Engineer: The target is citrate lyase subunit beta from Enterobacteriaceae.

Target sequence: MNPRQIELLHQAYSPTRKEVEHAYEVIAAAEEAESRGLGVVSLNGKMIDGPIIDHARKVVALSASGIRD

Starting nanobody: QVQLVESGGGLVQPGGSLRLSCAASRSLSFGYIMGWYRQAPGKERESVASHLPFGNKYYADSVKGRFTISRDNAKNTVYLQMNSLKPEDTAVYYCTTFNAVTQERSWGQGTQVTVSS

The two are predicted to dock like this:
């Protein structure tokens, strides 16, 4: 893969700042629920399920390689 | 593991102010969610304030408008400014960090805050 193809893939995978901010909100809500022994996670009055939490963790991991405006 | 040391607790009159500090043993890099919890005798530990990496801050309803969380990255320190203190704020206050990448949490030893006449 040439350098230009690598750069294009980075741009396609980099999360936006809003996506990273929301991902941290989801993770913080999940940690608050776990610390209290709650069976459900809520954020802004909405229930957050396991796949949403898993996605948020992936977004945070991707942000280490860069964040788009 | 991040080691956390709280300070700044004490005895204060109702309406008074205190500032808690939490010194971390290492530089807190991108990915740390920082916060303060408290626990009063006979009660469950409760979240007081959280500081997310991009500057978003969250507060328990009971302290909103009176408490402010902040951080000084140059000093690896997190603060909790507590104003207009009430007897109901009496508790042991714990500093905590959560590494969102590794999913590891660290706790400080706690500092006592007592609000009484």
């Amino acid at each position: 893969m040439n350098p230009r193809q690598i750069e294009l893939l980075h741009q396609a995978y980099s999360p936006t700042r809003k996506e990273v901010e929301h991902a941290y909100e989801v993770i913080a809500a999940a940690e608050e629920a776990e610390s209290r022994g709650l069976g459900v996670v809520s954020l802004n009055g909405k229930m957050i399920d396991g796949p949403i939490i898993d996605h948020a963790r992936k977004v945070v991991a991707l942000s280490a390689s860069g964040i788009r405006d | 593991q991040v080691q956390l040391v709280e300070s700044g607790g004490g005895l204060v009159q109702p309406g008074g102010s205190l500032r808690l500090s939490c010194a971390a043993s290492r530089s807190l890099s991108f990915g740390y969610i920082m916060g303060w919890y408290r626990q009063a005798p006979g009660k469950e530990r409760e979240s007081v304030a959280s500081h997310l990496p991009f500057g978003n801050k969250y507060y328990a309803d009971s302290v909103k408008g009176r408490f402010t969380i902040s951080r000084d990255n140059a000093k690896n320190t997190v603060y909790l400014q507590m104003n207009s203190l009430k007897p109901e704020d009496t508790a042991v206050y714990y500093c905590t960090t959560f590494n969102a990448v590794t999913q590891e949490r660290s706790w400080g030893q706690g500092t006592q805050v007592t609000v009484s006449s």

Analyst: All structures, and the effect of every sequence change, are computed predictions rather than measurements.

Engineer: Numbering sequentially along each chain, what does the nanobody replacement Gly31 to Tyr do in CDR1?

Analyst: The modelled interface is essentially unchanged. Glycine only grazes target Tyr24, whereas tyrosine rests against it, but the added contact brings no evident benefit. The starting design remains the parent, on which the next mutant is built.

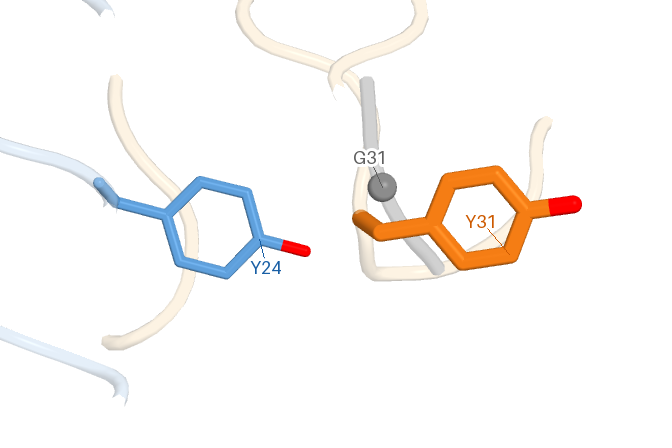
Gly31 to Tyr beside target Tyr24, with the old side chain gray, the new one orange and the target's residues blue. In every panel, a dashed line is a polar contact in that particular model; the text goes by what most predictions agree on, which may be fewer bonds.

Engineer: What about Leu52 to Asn and Pro53 to Phe in CDR2, with Phe98 to Tyr in CDR3?

Analyst: This mutant is a far poorer predicted binder. In the parent, Leu52 and Pro53 lie against target Tyr24, Leu52 also meets target Glu25, and Phe98 covers target Ile27 and Glu31. The mutant has no reliable placement, and the loss cannot be assigned to any one replacement.

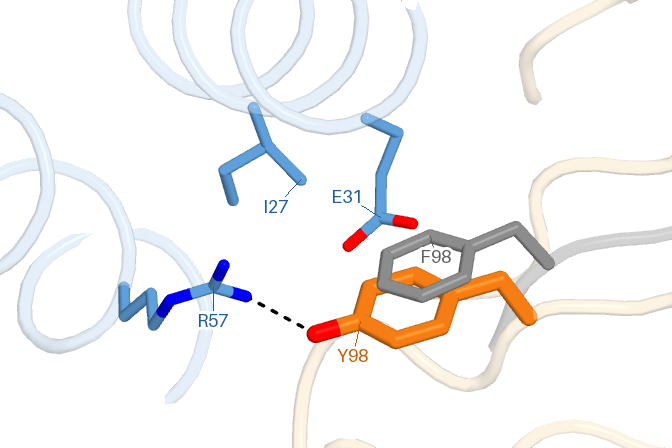
Phe98 to Tyr with target Ile27, Glu31 and Arg57.

Engineer: And Phe30 to Asn in CDR1, with Phe54 to Ile in CDR2?

Analyst: The pair is expected to hurt. Phe30 only skims the target, but Phe54 spreads across target Arg17, Val20, Glu21, Tyr24 and Ile67. Isoleucine may cover that patch less well, though the new contacts are uncertain and Asn30 could contribute.

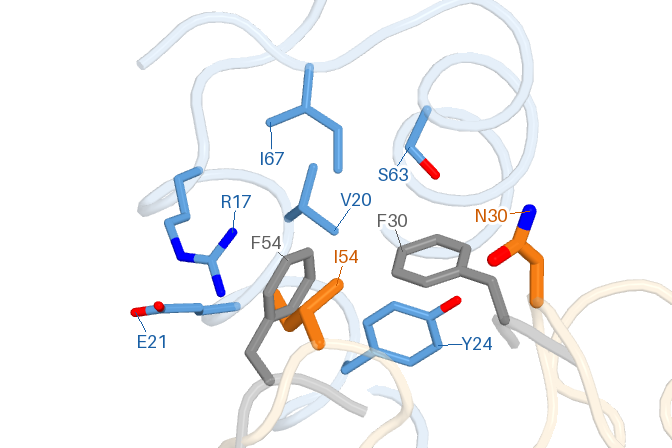
Phe54 to Ile and Phe30 to Asn with target Arg17, Val20, Glu21, Tyr24, Ser63 and Ile67.

Engineer: How does Pro53 to Thr fare alone?

Analyst: The modelled interface deteriorates. Proline touches target Tyr24 and restricts its own backbone, so it may hold CDR2 in a useful shape. Where threonine would sit is unresolved.

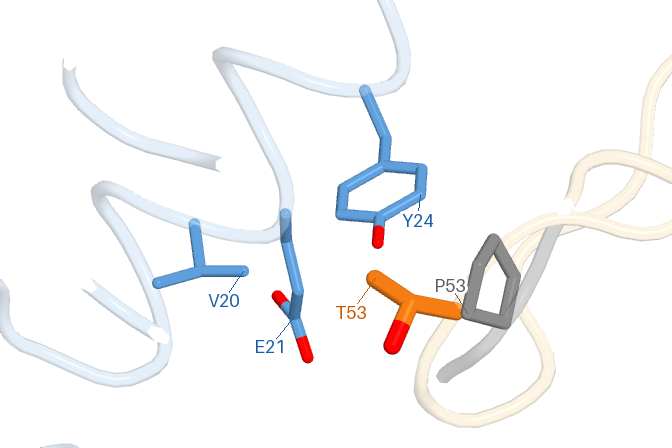
Pro53 to Thr with target Val20, Glu21 and Tyr24.

Engineer: What happens with Tyr58 to Phe in CDR2?

Analyst: Predicted binding stays about level, and the parent is kept. Removing the hydroxyl costs a hydrogen bond to target Glu25, but the ring still leans on that residue and now meets target Leu43. The bond seems either dispensable or offset by the new packing.

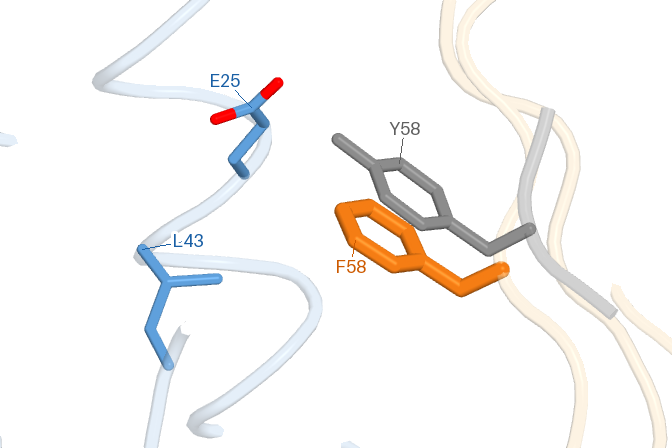
Tyr58 to Phe with target Glu25 and Leu43.

Engineer: Suppose Tyr58 to Phe comes with Ile33 to Val in CDR1.

Analyst: That is predicted to destabilize the complex. Ile33 nestles against target Tyr24, Ile27 and Ala28, and valine is a carbon shorter. Since Phe58 alone is neutral, suspicion falls on valine, although there is no dependable structure to show lost packing.

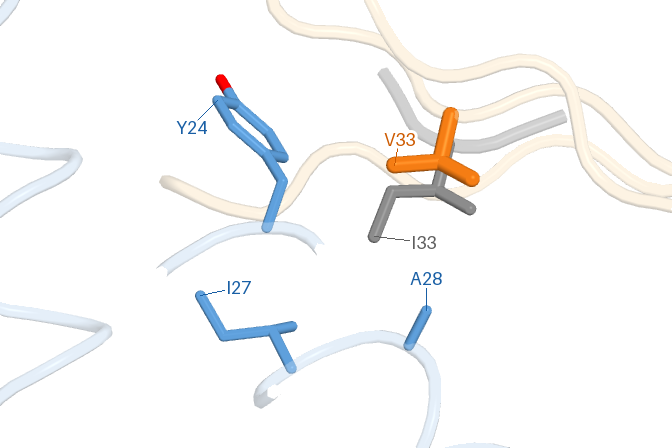
Ile33 to Val with target Tyr24, Ile27 and Ala28.

Engineer: What does Pro53 to Phe do by itself?

Analyst: It gives a poorer predicted binder, with no settled position on the target. A large aromatic and the small polar threonine both fall short beside target Tyr24, which suggests that proline's particular shape or rigidity matters.

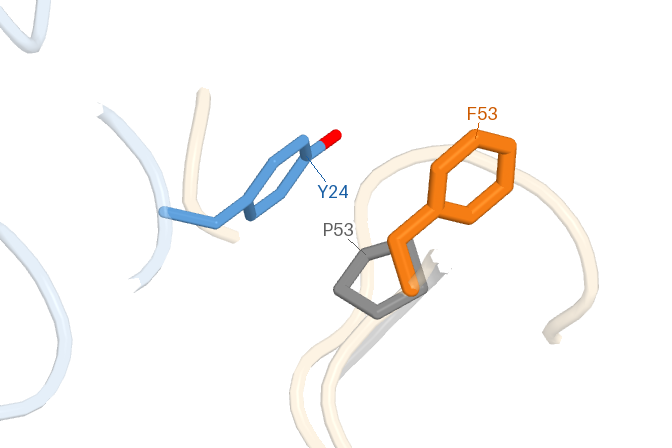
Pro53 to Phe beside target Tyr24.

Engineer: How about Gly31 to Lys with Ile33 to Val?

Analyst: Together they are expected to hurt. Lysine, like glycine, hardly reaches target Tyr24. Valine keeps contact with target Ala28 but loses target Tyr24 and Ile27, and binder Tyr58 loses its hydrogen bond to target Glu25. This fits a need for isoleucine's reach, without clearing lysine.

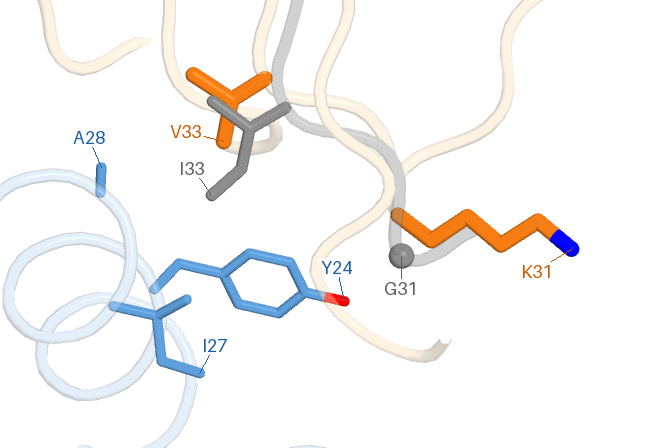
Ile33 to Val and Gly31 to Lys with target Tyr24, Ile27 and Ala28.

Engineer: And Phe30 to Tyr, Gly31 to Asp and Phe54 to Trp?

Analyst: The modelled interface deteriorates. Of the original residues, only Phe54 makes substantial contact, and tryptophan may fit its patch less well. The mutant's arrangement is uncertain, however, and the CDR1 replacements could also be responsible.

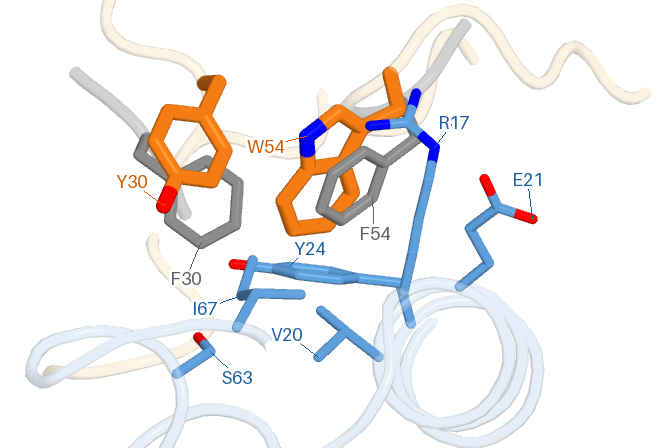
Phe54 to Trp and Phe30 to Tyr with target Arg17, Val20, Glu21, Tyr24, Ser63 and Ile67.

Engineer: What follows from Gly31 to Leu and Pro53 to Met, plus Val101 to Trp in CDR3?

Analyst: They are predicted to destabilize the complex severely. The mutant gives up the proline against target Tyr24 and adds bulk where Gly31 brushes that same residue and Val101 brushes target Val60. Proline's loss plausibly contributes, but without a trustworthy placement, any crowding is conjecture.

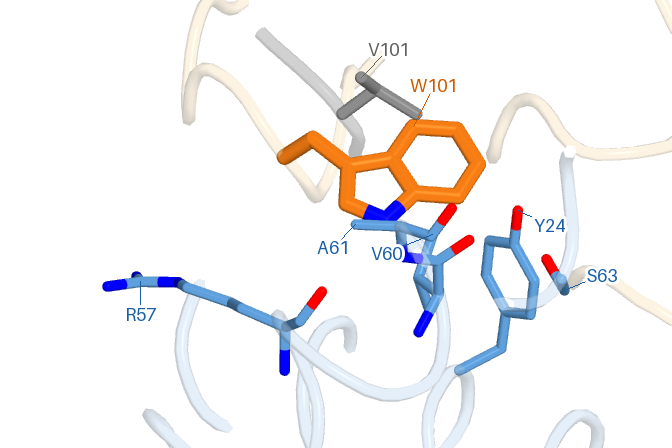
Val101 to Trp, laid onto the parent's pose, with target Tyr24, Arg57, Val60, Ala61 and Ser63.

Engineer: Consider Gly31 to Ile, Pro53 to Asp and Phe54 to Ser.

Analyst: This is a much poorer predicted binder. Small polar side chains replace both CDR2 rings that meet target Tyr24. The new contacts are unresolved, but lost nonpolar packing and an aspartate near target Glu21 and Glu25 are possible causes.

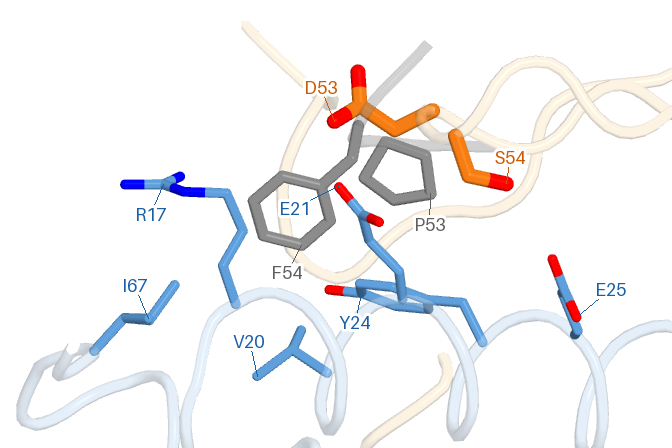
Phe54 to Ser and Pro53 to Asp with target Arg17, Val20, Glu21, Tyr24, Glu25 and Ile67.

Engineer: What does Phe98 to Tyr do by itself?

Analyst: The modelled interface improves, and this mutant becomes the parent. The ring stays against target Ile27 and Glu31, while tyrosine adds hydrogen bonds to target Glu31 and Arg57. These apparently outweigh the bond that binder Gln103 loses to that arginine. The earlier combination with Asn52 and Phe53 hides this benefit.

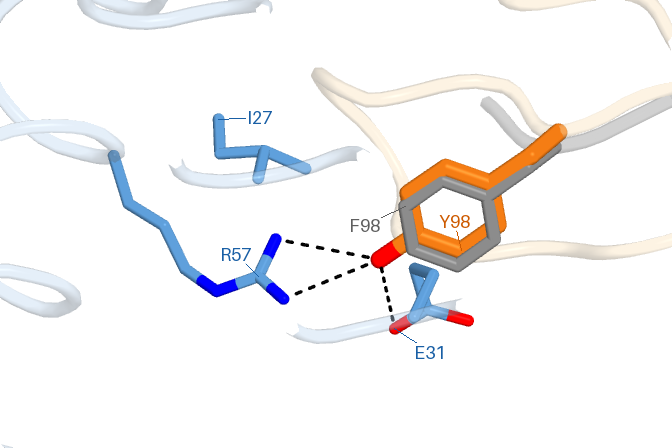
Phe98 to Tyr with target Ile27, Glu31 and Arg57.

Engineer: On that parent, what about Phe54 to Ile with Arg105 to Tyr in CDR3?

Analyst: They are expected to hurt badly. The mutant loses both the Phe54 ring lying along the target helix and Arg105's salt bridge to target Glu31, which neutral tyrosine cannot form. Either loss could matter, and no reliable structure emerges.

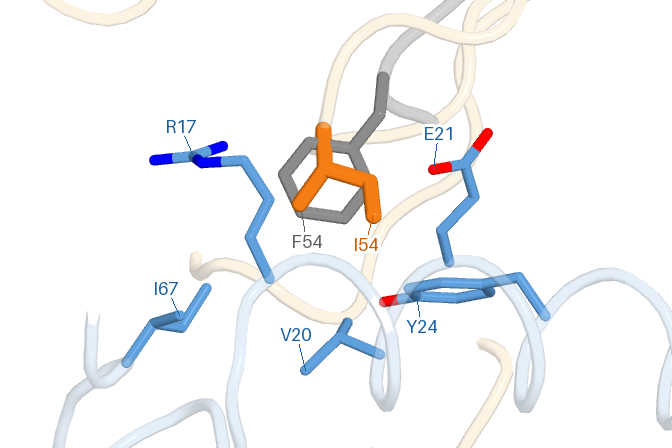
Phe54 to Ile with target Arg17, Val20, Glu21, Tyr24 and Ile67.

Engineer: And Ile33 to Val, Leu52 to Arg and Tyr98 to Asn?

Analyst: The modelled interface deteriorates sharply. In the parent, Ile33 and Leu52 both press on target Tyr24 and Ala28, while Tyr98 supplies packing and hydrogen bonds. Shrinking two of these side chains and charging the other probably disrupts that fit, though the resulting contacts are unknown.

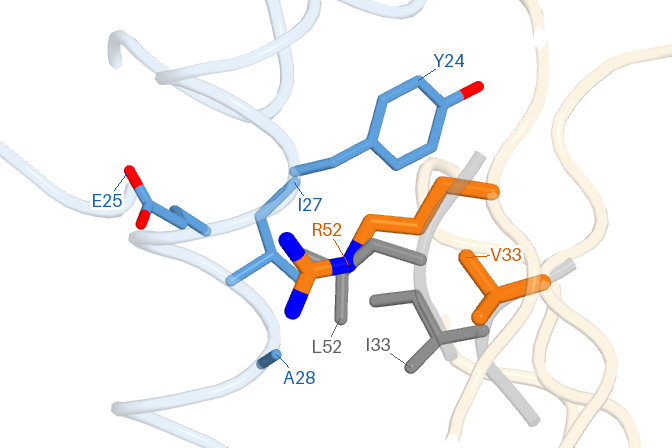
Leu52 to Arg and Ile33 to Val with target Tyr24, Glu25, Ile27 and Ala28.

Engineer: What happens with Tyr58 to Arg and the reversal Tyr98 to Phe?

Analyst: This is a better predicted binder, and both replacements carry forward. Where Tyr58 hydrogen bonds to target Glu25, arginine forms salt bridges with target Glu25 and Glu32 and lies against target Ala29. Phe98 keeps its packing but gives up the hydroxyl's bonds, and binder Gln103 regains its bond to target Arg57. Only Arg58 now differs from the starting design, so it accounts for the gain over that sequence, probably by complementing the acidic patch.

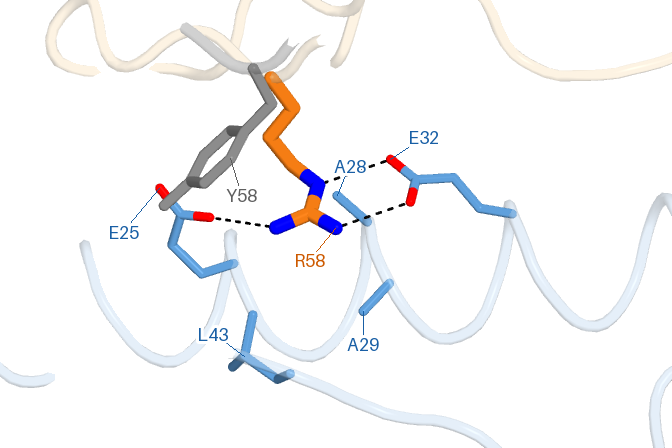
Tyr58 to Arg with target Glu25, Ala28, Ala29, Glu32 and Leu43.

Engineer: How about Gly55 to Asp in CDR2, with Val101 to Leu and Gln103 to Arg in CDR3?

Analyst: The set is predicted to stabilize the complex, making this the new parent. Leucine settles against target Val60 and Ala61, where valine only brushes the former. Position 55 has no consistent target contact before or after. Arg103 still lies against target Arg57 but trades a hydrogen bond for a nearby like charge, and binder Asn56 loses its bond to target Glu25. Leucine's packing may outweigh those apparent costs, but no mutant isolates it.

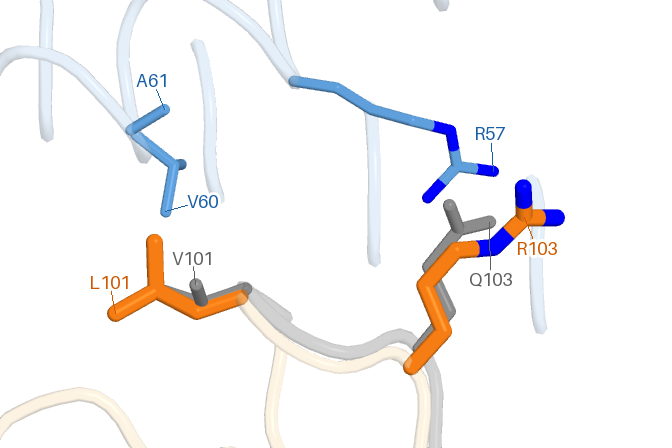
Gln103 to Arg and Val101 to Leu with target Arg57, Val60 and Ala61.

Engineer: What of Leu52 to Thr, Pro53 to Ile and Arg103 to Gln?

Analyst: The result is a far poorer predicted binder. Threonine keeps target Tyr24 but loses leucine's contacts with target Glu25 and Ala28. Binder Arg58 no longer packs against target Glu25 and Ala29, and binder Leu101 leaves target Ala61. There are gains too: Ile53 reaches target Val20, Phe30 meets target Ser63, and Gln103 bonds to target Arg57 again. The altered CDR2 may seat the whole nanobody less well despite them.

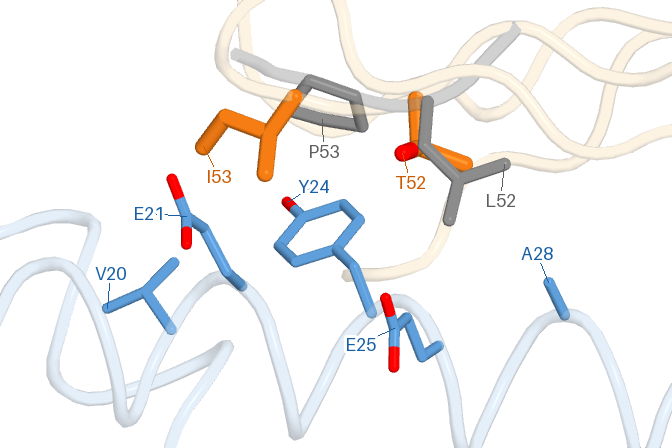
Leu52 to Thr and Pro53 to Ile with target Val20, Glu21, Tyr24, Glu25 and Ala28.

Engineer: And Gly31 to Gln with Arg105 to Glu?

Analyst: The pair is expected to hurt greatly. Gly31 scarcely meets the target, whereas Arg105 forms a salt bridge with target Glu31. Putting a negative charge opposite that glutamate is the likelier cause, though the mutant's placement is uncertain and glutamine's share is unknown.

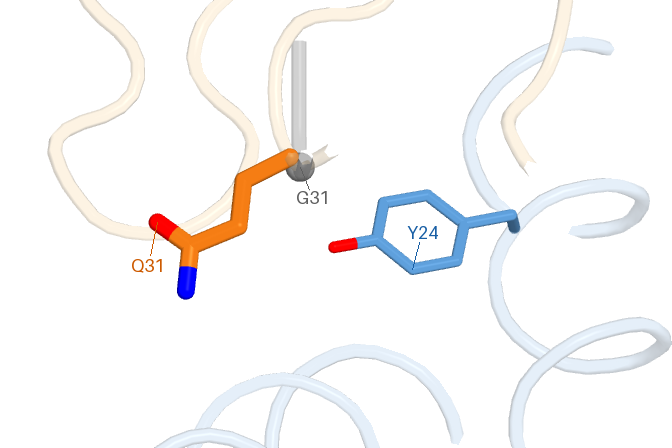
Gly31 to Gln, laid onto the parent's pose, beside target Tyr24.

Engineer: Which design comes out best overall?

Analyst: The one carrying Gly55 to Asp, Tyr58 to Arg, Val101 to Leu and Gln103 to Arg. It is a far better predicted binder than the starting nanobody, and its interface is modelled with confidence.

Final sequence: QVQLVESGGGLVQPGGSLRLSCAASRSLSFGYIMGWYRQAPGKERESVASHLPFDNKRYADSVKGRFTISRDNAKNTVYLQMNSLKPEDTAVYYCTTFNALTRERSWGQGTQVTVSS

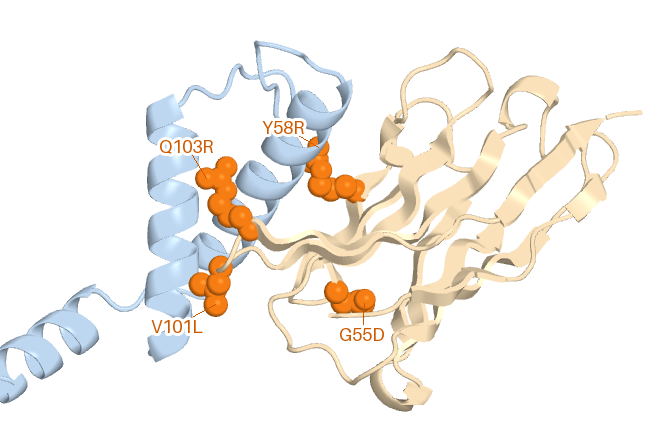
The whole final complex, with the target pale blue, the binder pale orange and side chains that differ from the start as orange spheres.

Engineer: So what does this target want from a binder?

Analyst: The predictions favor close nonpolar packing along the target helix around Tyr24, supplied by binder Ile33, Leu52, Pro53, Phe54 and Ala100. Single replacements support proline directly, while the case for Ile33, Leu52 and Phe54 rests on combined mutants, and that for Ala100 on contacts alone. An aromatic ring at binder position 98 covers target Ile27 and Glu31. Tyrosine there is expected to help the starting design, but is untested alongside Arg58.

They also favor positive charges facing the target's glutamates: binder Arg58 opposite Glu25 and Glu32, and binder Arg105 opposite Glu31. The nanobody's framework adds a salt bridge from Glu46 to target Arg36. Leucine at binder position 101 appears to suit target Val60 and Ala61, though its benefit is inseparable from Asp55 and Arg103.

The predictions argue against replacing Pro53, shortening Ile33, making Leu52 polar or charged, exchanging Phe54, or removing the positive charge at binder position 105. No mutant with a larger residue at binder position 31 shows a gain, so extra contact alone is not enough to expect better binding.